# Fitting a nanobody to an acyl-CoA dehydrogenase C-terminal domain

Small alanine and glycine residues leave a helix with little to grip, and charged neighbours are costly to bury without a partner. That is the chemical problem at this site on a bacterial acyl-CoA dehydrogenase C-terminal domain-containing protein. All structures and binding effects here are computed estimates, which only experiments could confirm.

Target sequence: MSAIKELFTEFYLASPRSALRTAAGYTRNPTRPCPHGGDNKASATEEWYILEAYGTLQSRLWAAEALADAAGAELARLLHAADRDSVTAQQRGEAAVRVAAAKQVAVDVGLEIGNRVFEVTGARATANTVGLDIFWRNIRTHSLHDPVAYKRREVGEYALLGRVPEASWYT

Starting nanobody (VHH): EVQLVESGGGLVQAGGSLRLSCAASGSTFYVLLMGWYRQAPGKQRVVVASITRSGRAEYSNSVKGRFTISRDNAKNTVYLQMNSLKPEDTAVYYCWLIDPFFNLYWGQGTQVTVSS

Co-folded model of the target and the binder:
Amino acid sequence: MSAIKELFTEFYLASPRSALRTAAGYTRNPTRPCPHGGDNKASATEEWYILEAYGTLQSRLWAAEALADAAGAELARLLHAADRDSVTAQQRGEAAVRVAAAKQVAVDVGLEIGNRVFEVTGARATANTVGLDIFWRNIRTHSLHDPVAYKRREVGEYALLGRVPEASWYT
Amino acid sequence: EVQLVESGGGLVQAGGSLRLSCAASGSTFYVLLMGWYRQAPGKQRVVVASITRSGRAEYSNSVKGRFTISRDNAKNTVYLQMNSLKPEDTAVYYCWLIDPFFNLYWGQGTQVTVSS
Repeated sequence: MSAIKELFTEFYLASPRSALRTAAGYTRNPTRPCPHGGDNKASATEEWYILEAYGTLQSRLWAAEALADAAGAELARLLHAADRDSVTAQQRGEAAVRVAAAKQVAVDVGLEIGNRVFEVTGARATANTVGLDIFWRNIRTHSLHDPVAYKRREVGEYALLGRVPEASWYT
Repeated sequence: EVQLVESGGGLVQAGGSLRLSCAASGSTFYVLLMGWYRQAPGKQRVVVASITRSGRAEYSNSVKGRFTISRDNAKNTVYLQMNSLKPEDTAVYYCWLIDPFFNLYWGQGTQVTVSS
């Protein structure tokens, strides 16, 4: 197996979770503590602003994952309805709203993580040989296949007006 | 590019068992939901089973108690253990997955034929 395939396998597993885990590994090992704090910290993991950033990003990740898992579970329940006529247009529309919400949150959180991991890994982490930028690129690329603004509109129409979209991806 | 490769189909007598597997490869965010559809000759595709990231499984009524779906998240692979097979289970079985952005990916299918 060539080194090229091994390299692509590593980059092909990109996700907001993987981005944060990879960044955390970098922060623990080569990232240097800030020299401006007036103390001699042993590692970046002792920096309060780095700990605060990881707390924020981890919490955002868990929120996005929880929302996506809930939307996926609701979609799974509707996909398995024994009778196609037992699932109403309203039920499909409400599931579509949950999916739309999960999609736009996943994009927002993923891009936030992909961008902000550099706040906690330092300038050397931007080097191509480290590869942290590939997570942002992959998330950005996936997000451009389906405009997030339309998903926000679908959720807003439900939240404000009680409207549901037509849900037709089932077929 | 995400690719789905199904295997495990074949010919089996009624009452027998088969195990389907489907491996996902390529550029994939973590897999949110995986599952199986089937399409019998002359009929529409119907969902058979799905499994969430945490392992929560859902089944159509026609296969409950006979089929078991499972997944290996480290390998991005989903399995369908099909027991007590009936001629009505004869179909092309397609695996599918949904990524965290709710993009749907679809396999090429594997034939399952259950003889009387």

Residues are numbered sequentially along each chain, not by an antibody scheme. Each step makes one edit to the reference, the leading binder at that point.

## The end of CDR1 and the base of CDR3

Step 1. Is the nanobody predicted to bind worse after p.Leu33Phe?

Result: Yes, it binds worse in the model. Leu33 in CDR1 rests against target Ala76, whereas the phenylalanine variant has no reliable pose. A rigid ring may be too bulky this close to the helix.

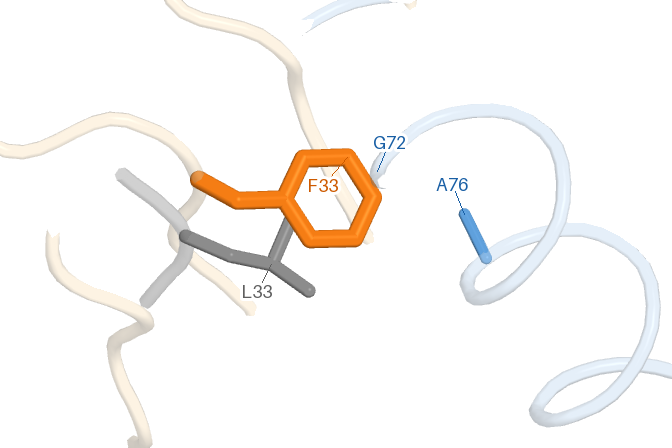
The p.Leu33Phe edit near target Gly72 and Ala76, with the old side chain gray, the new one orange and target residues blue. Throughout, dashed lines are the polar contacts of just the one model drawn; some don't hold up in repeat predictions, and the text doesn't count them.

Step 2. What is the expected affinity change for p.Leu33Asp?

Result: A large decrease. Again the binder cannot be placed with confidence. Target Ala76 offers a carboxylate no partner, so position 33 probably needs to stay nonpolar.

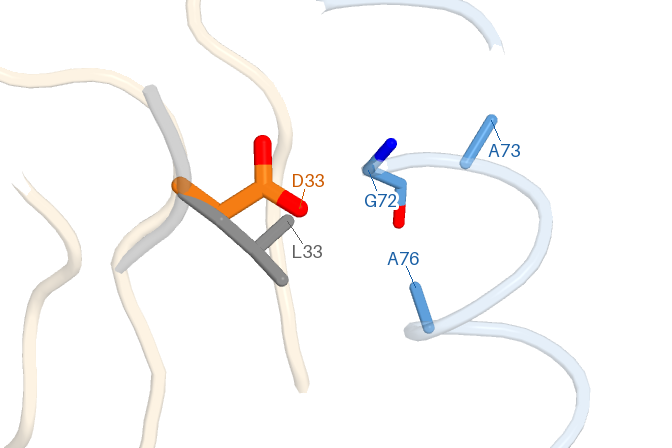
The p.Leu33Asp variant, laid onto the earlier pose, beside target Gly72, Ala73 and Ala76.

Step 3. Does p.Trp96Tyr raise, lower or preserve predicted binding?

Result: It raises it greatly, and this variant becomes the reference. Either ring at the base of CDR3 only grazes target Leu79, but the pose shifts. Binder Leu33 reaches target Leu75, while binder Thr52 and the Arg53 backbone form hydrogen bonds to target Asp69. Some packing and the Arg53 salt bridge to Asp69 are lost. The benefit seems indirect, perhaps because a smaller side chain lets the binder settle differently.

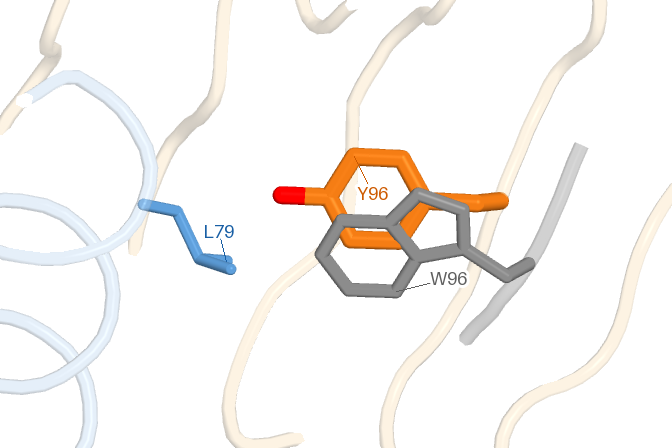
The p.Trp96Tyr edit beside target Leu79.

## Across the three binding loops

Step 4. How does p.Phe29Val alter the modelled interaction?

Result: It leaves it essentially unaltered. In this pose, CDR1's Phe29 merely brushes target Leu13 and Ser15, and valine still brushes Leu13. The ring apparently contributes little.

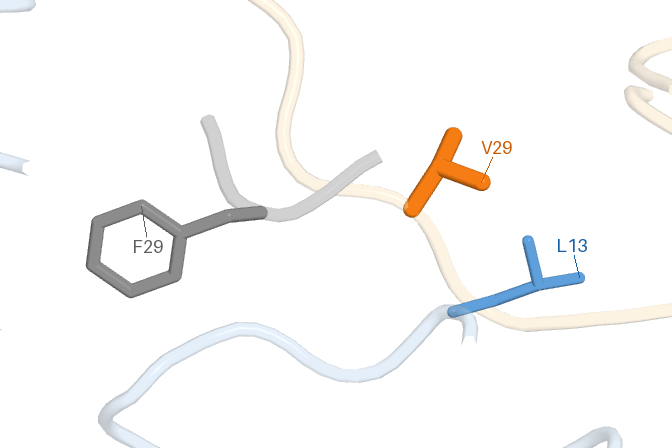
The p.Phe29Val edit near target Leu13, with the old binder laid onto the new pose.

Step 5. Compared with the reference, does p.Arg53Asn improve predicted binding?

Result: No, binding is on a par. Both residues at this CDR2 position hydrogen-bond to target Asp69 through the backbone, which plausibly makes the positive charge dispensable. A few packing gains elsewhere bring no clear benefit.

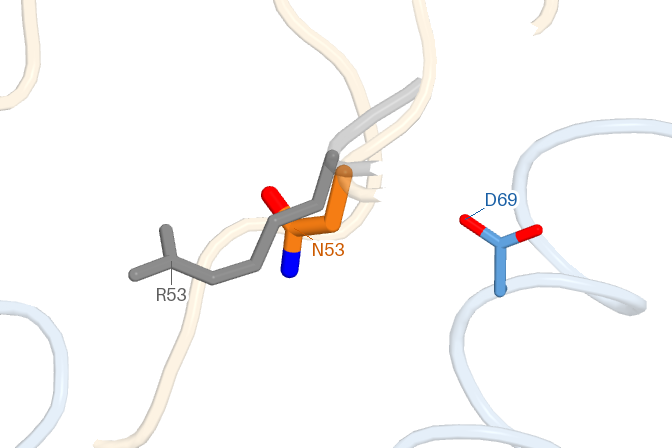
The p.Arg53Asn edit beside target Asp69.

Step 6. Does p.Pro100Ile give better computed affinity than the reference has?

Result: Yes, better affinity, and the edit is kept. Pro100 in CDR3 hardly reaches target Lys103, while isoleucine packs against both Ala102 and Lys103. Binder Phe29 and Leu32 also gain nonpolar contacts. The branched hydrocarbon probably covers this surface more fully, and removing proline may also free the loop.

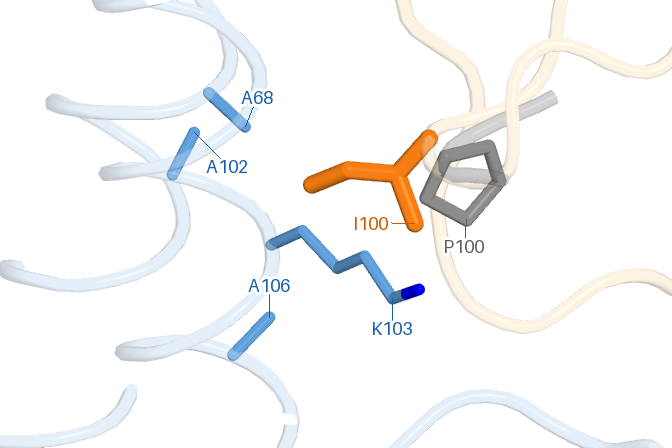
The p.Pro100Ile edit among target Ala68, Ala102, Lys103 and Ala106.

Step 7. Is predicted binding worse after p.Asn103Asp?

Result: No, it is about the same. Neither side chain at this CDR3 position holds a steady target contact, so the new charge likely stays in water. Contacts elsewhere rearrange, including the loss of a salt bridge from binder Arg56 to target Asp69, with little net effect.

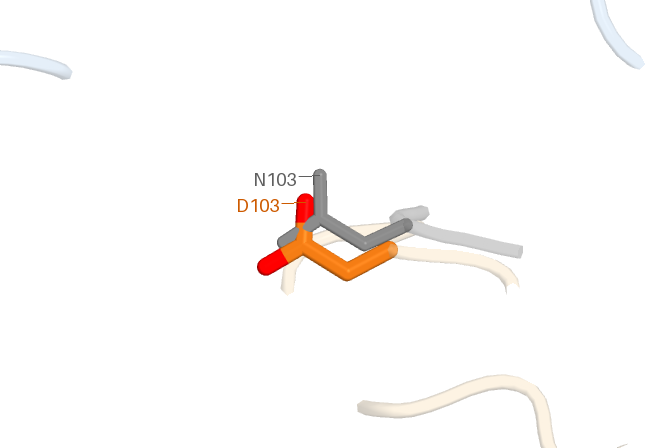
The p.Asn103Asp edit, with no target residue close enough to draw.

Step 8. What affinity change is expected from p.Thr28Ile?

Result: None to speak of. Thr28 in CDR1 skims the target loop at Leu13, Ala14 and Ser15, and isoleucine skims just the latter two. The added hydrocarbon seems to find nothing to fill.

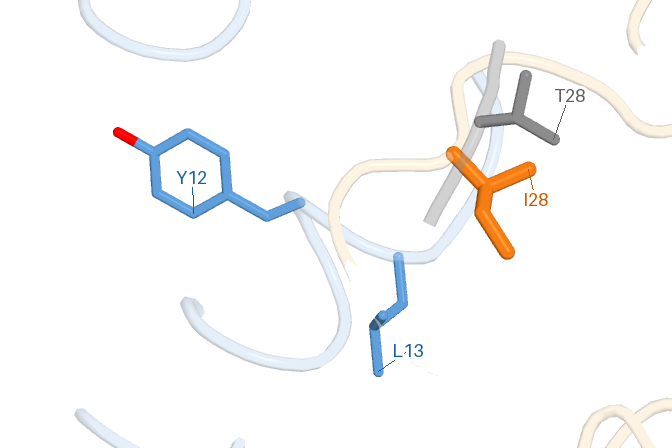
The p.Thr28Ile edit near target Tyr12 and Leu13.

Step 9. Is p.Tyr59Arg predicted to raise, lower or preserve binding?

Result: It preserves it. Tyrosine and arginine at this CDR2 position both make only glancing contact with target His80, which may be why such different chemistries serve equally. Binder Ile98 loses its packing on target Leu75 without evident cost.

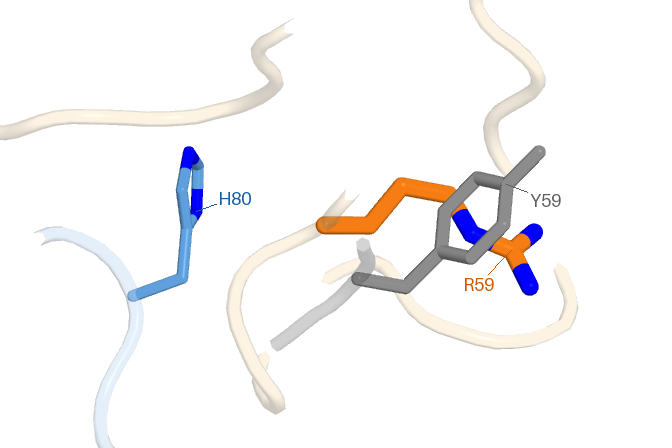
The p.Tyr59Arg edit beside target His80.

## CDR1 and the surface facing it

Step 10. What does p.Thr28Asp do to the computed interaction?

Result: The interaction is enhanced, making this the new reference. Where threonine only skimmed the target, Asp28 forms a salt bridge with target Arg21 and a backbone hydrogen bond to Ser15. The pose shifts: binder Tyr30 hydrogen-bonds to target Asp69 and binder Ile100 packs on target Glu65, while binder Phe29 gives up several contacts. Since isoleucine made no difference here, charge pairing is the likely cause.

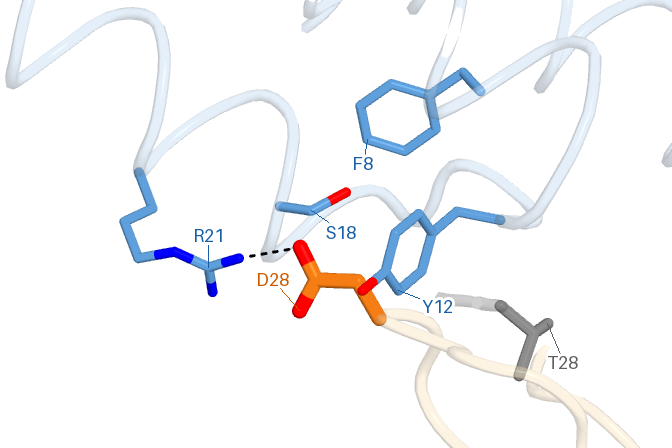
The p.Thr28Asp edit among target Phe8, Tyr12, Ser18 and Arg21, with the old binder laid onto the new pose.

Step 11. Does the p.Leu32Lys version improve on the reference's predicted binding?

Result: No, binding declines. Leu32 in CDR1 lies against target Ala68 and Asp69. Lysine lies against Ala68 and Gly72, forming no salt bridge with the nearby acid. Binder Tyr30 loses its hold on Asp69, which bonds to CDR2 instead. An unpaired charge probably suits this largely nonpolar spot poorly.

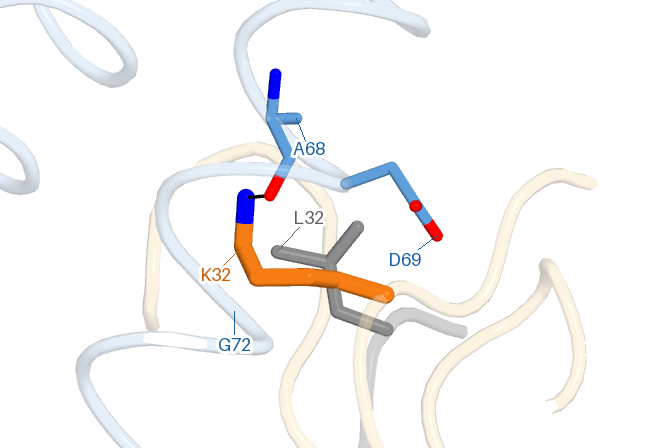
The p.Leu32Lys edit beside target Ala68, Asp69 and Gly72.

Step 12. Does p.Tyr30Ser give better predicted affinity?

Result: No, much poorer affinity. Tyr30 packs against target Arg17, Glu65 and Asp69 and hydrogen-bonds to Asp69, whereas serine makes no lasting contact. Binder Ile100 and Phe101 lose packing too, and new CDR2 hydrogen bonds to Asp69 do not compensate. Serine keeps a hydroxyl but evidently lacks the ring's reach and surface.

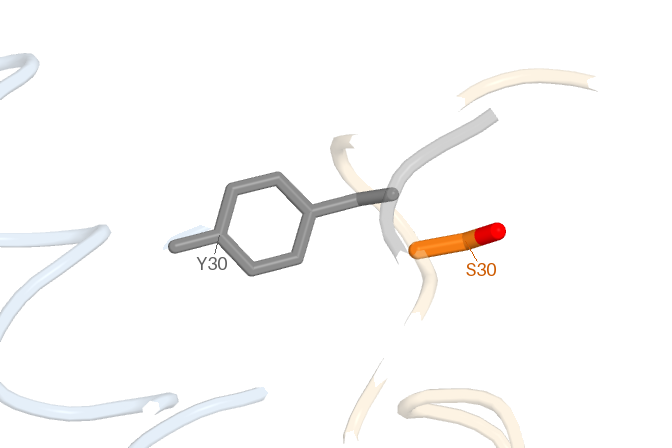
The p.Tyr30Ser edit, with the old binder laid onto the new pose and no target residue close enough to draw.

Step 13. Is the binder expected to be worse than the reference after p.Asp28Ser?

Result: Yes, it binds worse in the model. Serine keeps neither the salt bridge to target Arg21 nor the backbone bond to Ser15. The pose shifts, and despite new packing elsewhere, binder Tyr30 lets go of target Asp69. This supports the idea that position 28 needs negative charge, beyond mere polarity.

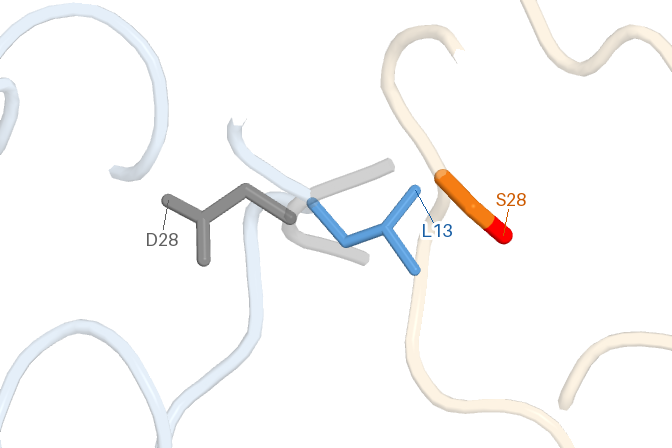
The p.Asp28Ser edit near target Leu13, with the old binder laid onto the new pose.

## Along the target helices

Step 14. What is the expected affinity change for p.Tyr59Phe?

Result: Essentially none. With or without its hydroxyl, this CDR2 ring only grazes target His80, consistent with the tolerance for arginine. A new contact between binder Asn61 and target Ala82 makes no clear difference.

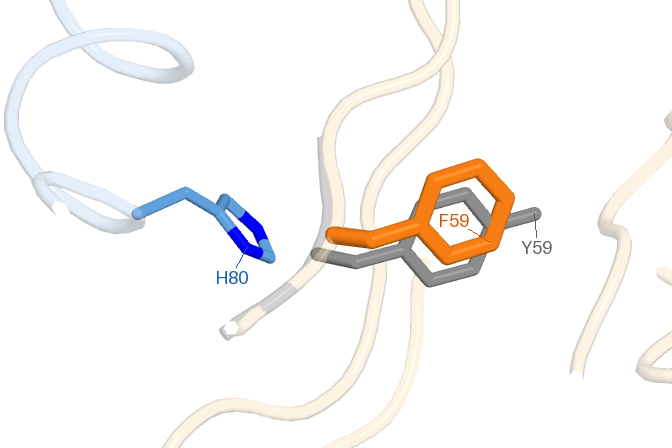
The p.Tyr59Phe edit beside target His80.

Step 15. Does p.Leu32Ile raise, lower or preserve modelled binding?

Result: It preserves it. Isoleucine covers target Ala68 and Asp69 just as leucine does. Taken with lysine, this suggests that nonpolar character matters more here than exact branching.

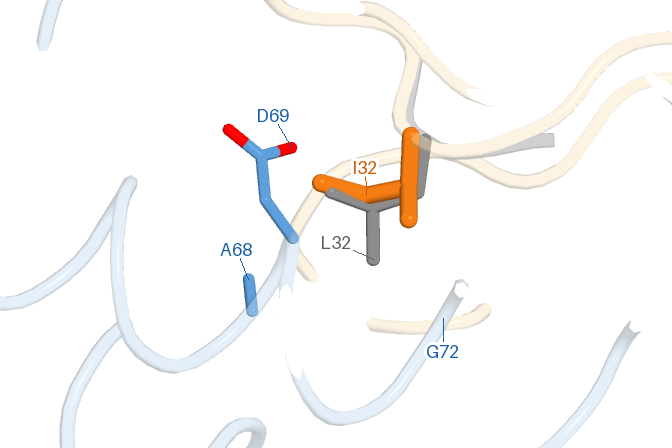
The p.Leu32Ile edit beside target Ala68, Asp69 and Gly72.

Step 16. How does p.Asn103Asp alter the predicted interaction now that the reference carries Asp28?

Result: It leaves it much the same. Binder Asn103 now brushes target His142, and aspartate also brushes target Lys103 without forming a salt bridge. Opposite charges that are merely near each other seem to earn little.

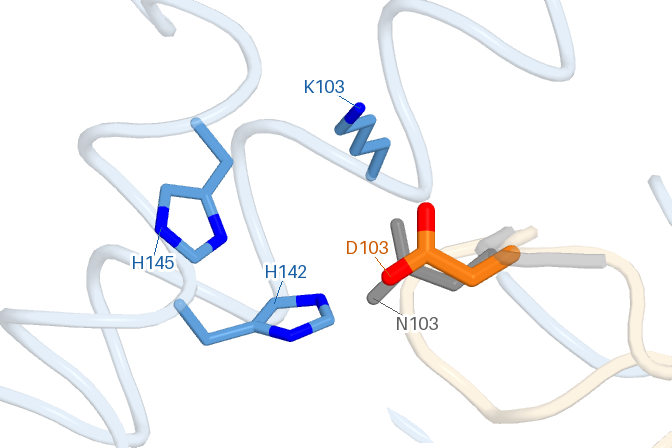
The p.Asn103Asp edit near target Lys103, His142 and His145.

Step 17. Does p.Tyr96Met improve computed binding over the reference?

Result: No, binding is on a par. Methionine loses tyrosine's faint contact with target Leu79, and binder Leu33 and Glu58 shed some packing. The earlier gain at the CDR3 base therefore probably reflects removing tryptophan's bulk more than anything unique to tyrosine.

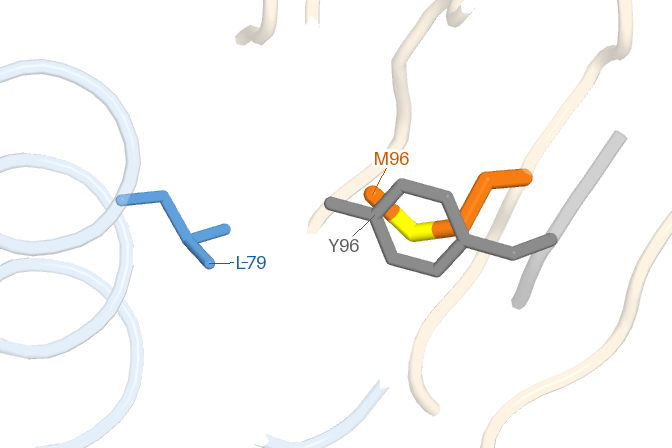
The p.Tyr96Met edit beside target Leu79.

## What this target wants from a binder

The best design carries p.Thr28Asp/p.Trp96Tyr/p.Pro100Ile. It has a confidently modelled interface and is predicted to bind far better than the starting nanobody.

Final sequence: EVQLVESGGGLVQAGGSLRLSCAASGSDFYVLLMGWYRQAPGKQRVVVASITRSGRAEYSNSVKGRFTISRDNAKNTVYLQMNSLKPEDTAVYYCYLIDIFFNLYWGQGTQVTVSS

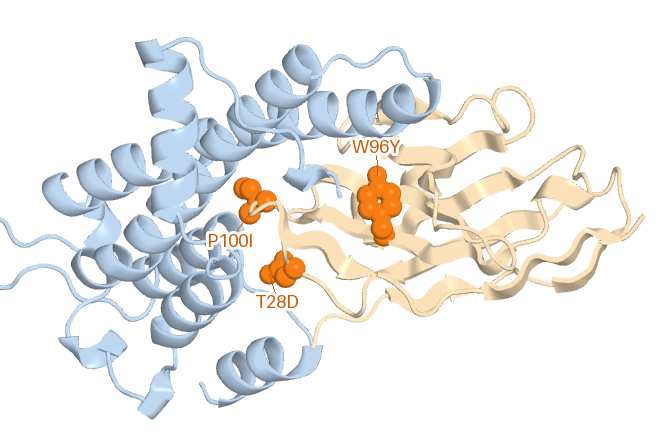
The final complex, with the target pale blue, the binder pale orange and the side chains that differ from the start as orange spheres.

In CDR1, the predictions favor aspartate at 28 to pair with target Arg21, and tyrosine at 30 to span target Arg17, Glu65 and Asp69. Against the alanine-rich helix, they favor leucine or isoleucine at 32 and leucine at 33. In CDR3, they favor isoleucine over proline at 100 and something smaller than tryptophan at 96.

Binder Phe101 and Phe102 cover a broad, mostly nonpolar patch that includes target Leu75, Val99, Val107 and Ile139, while binder Val47, Ser50 and Glu58 surround target His80. No step edits these residues, so their importance is inferred from contacts alone.

Binder positions 29, 53, 59 and 103 tolerate the edits tried. The predictions argue against lysine at 32, an acid or aromatic ring at 33, and serine in place of Asp28 or Tyr30.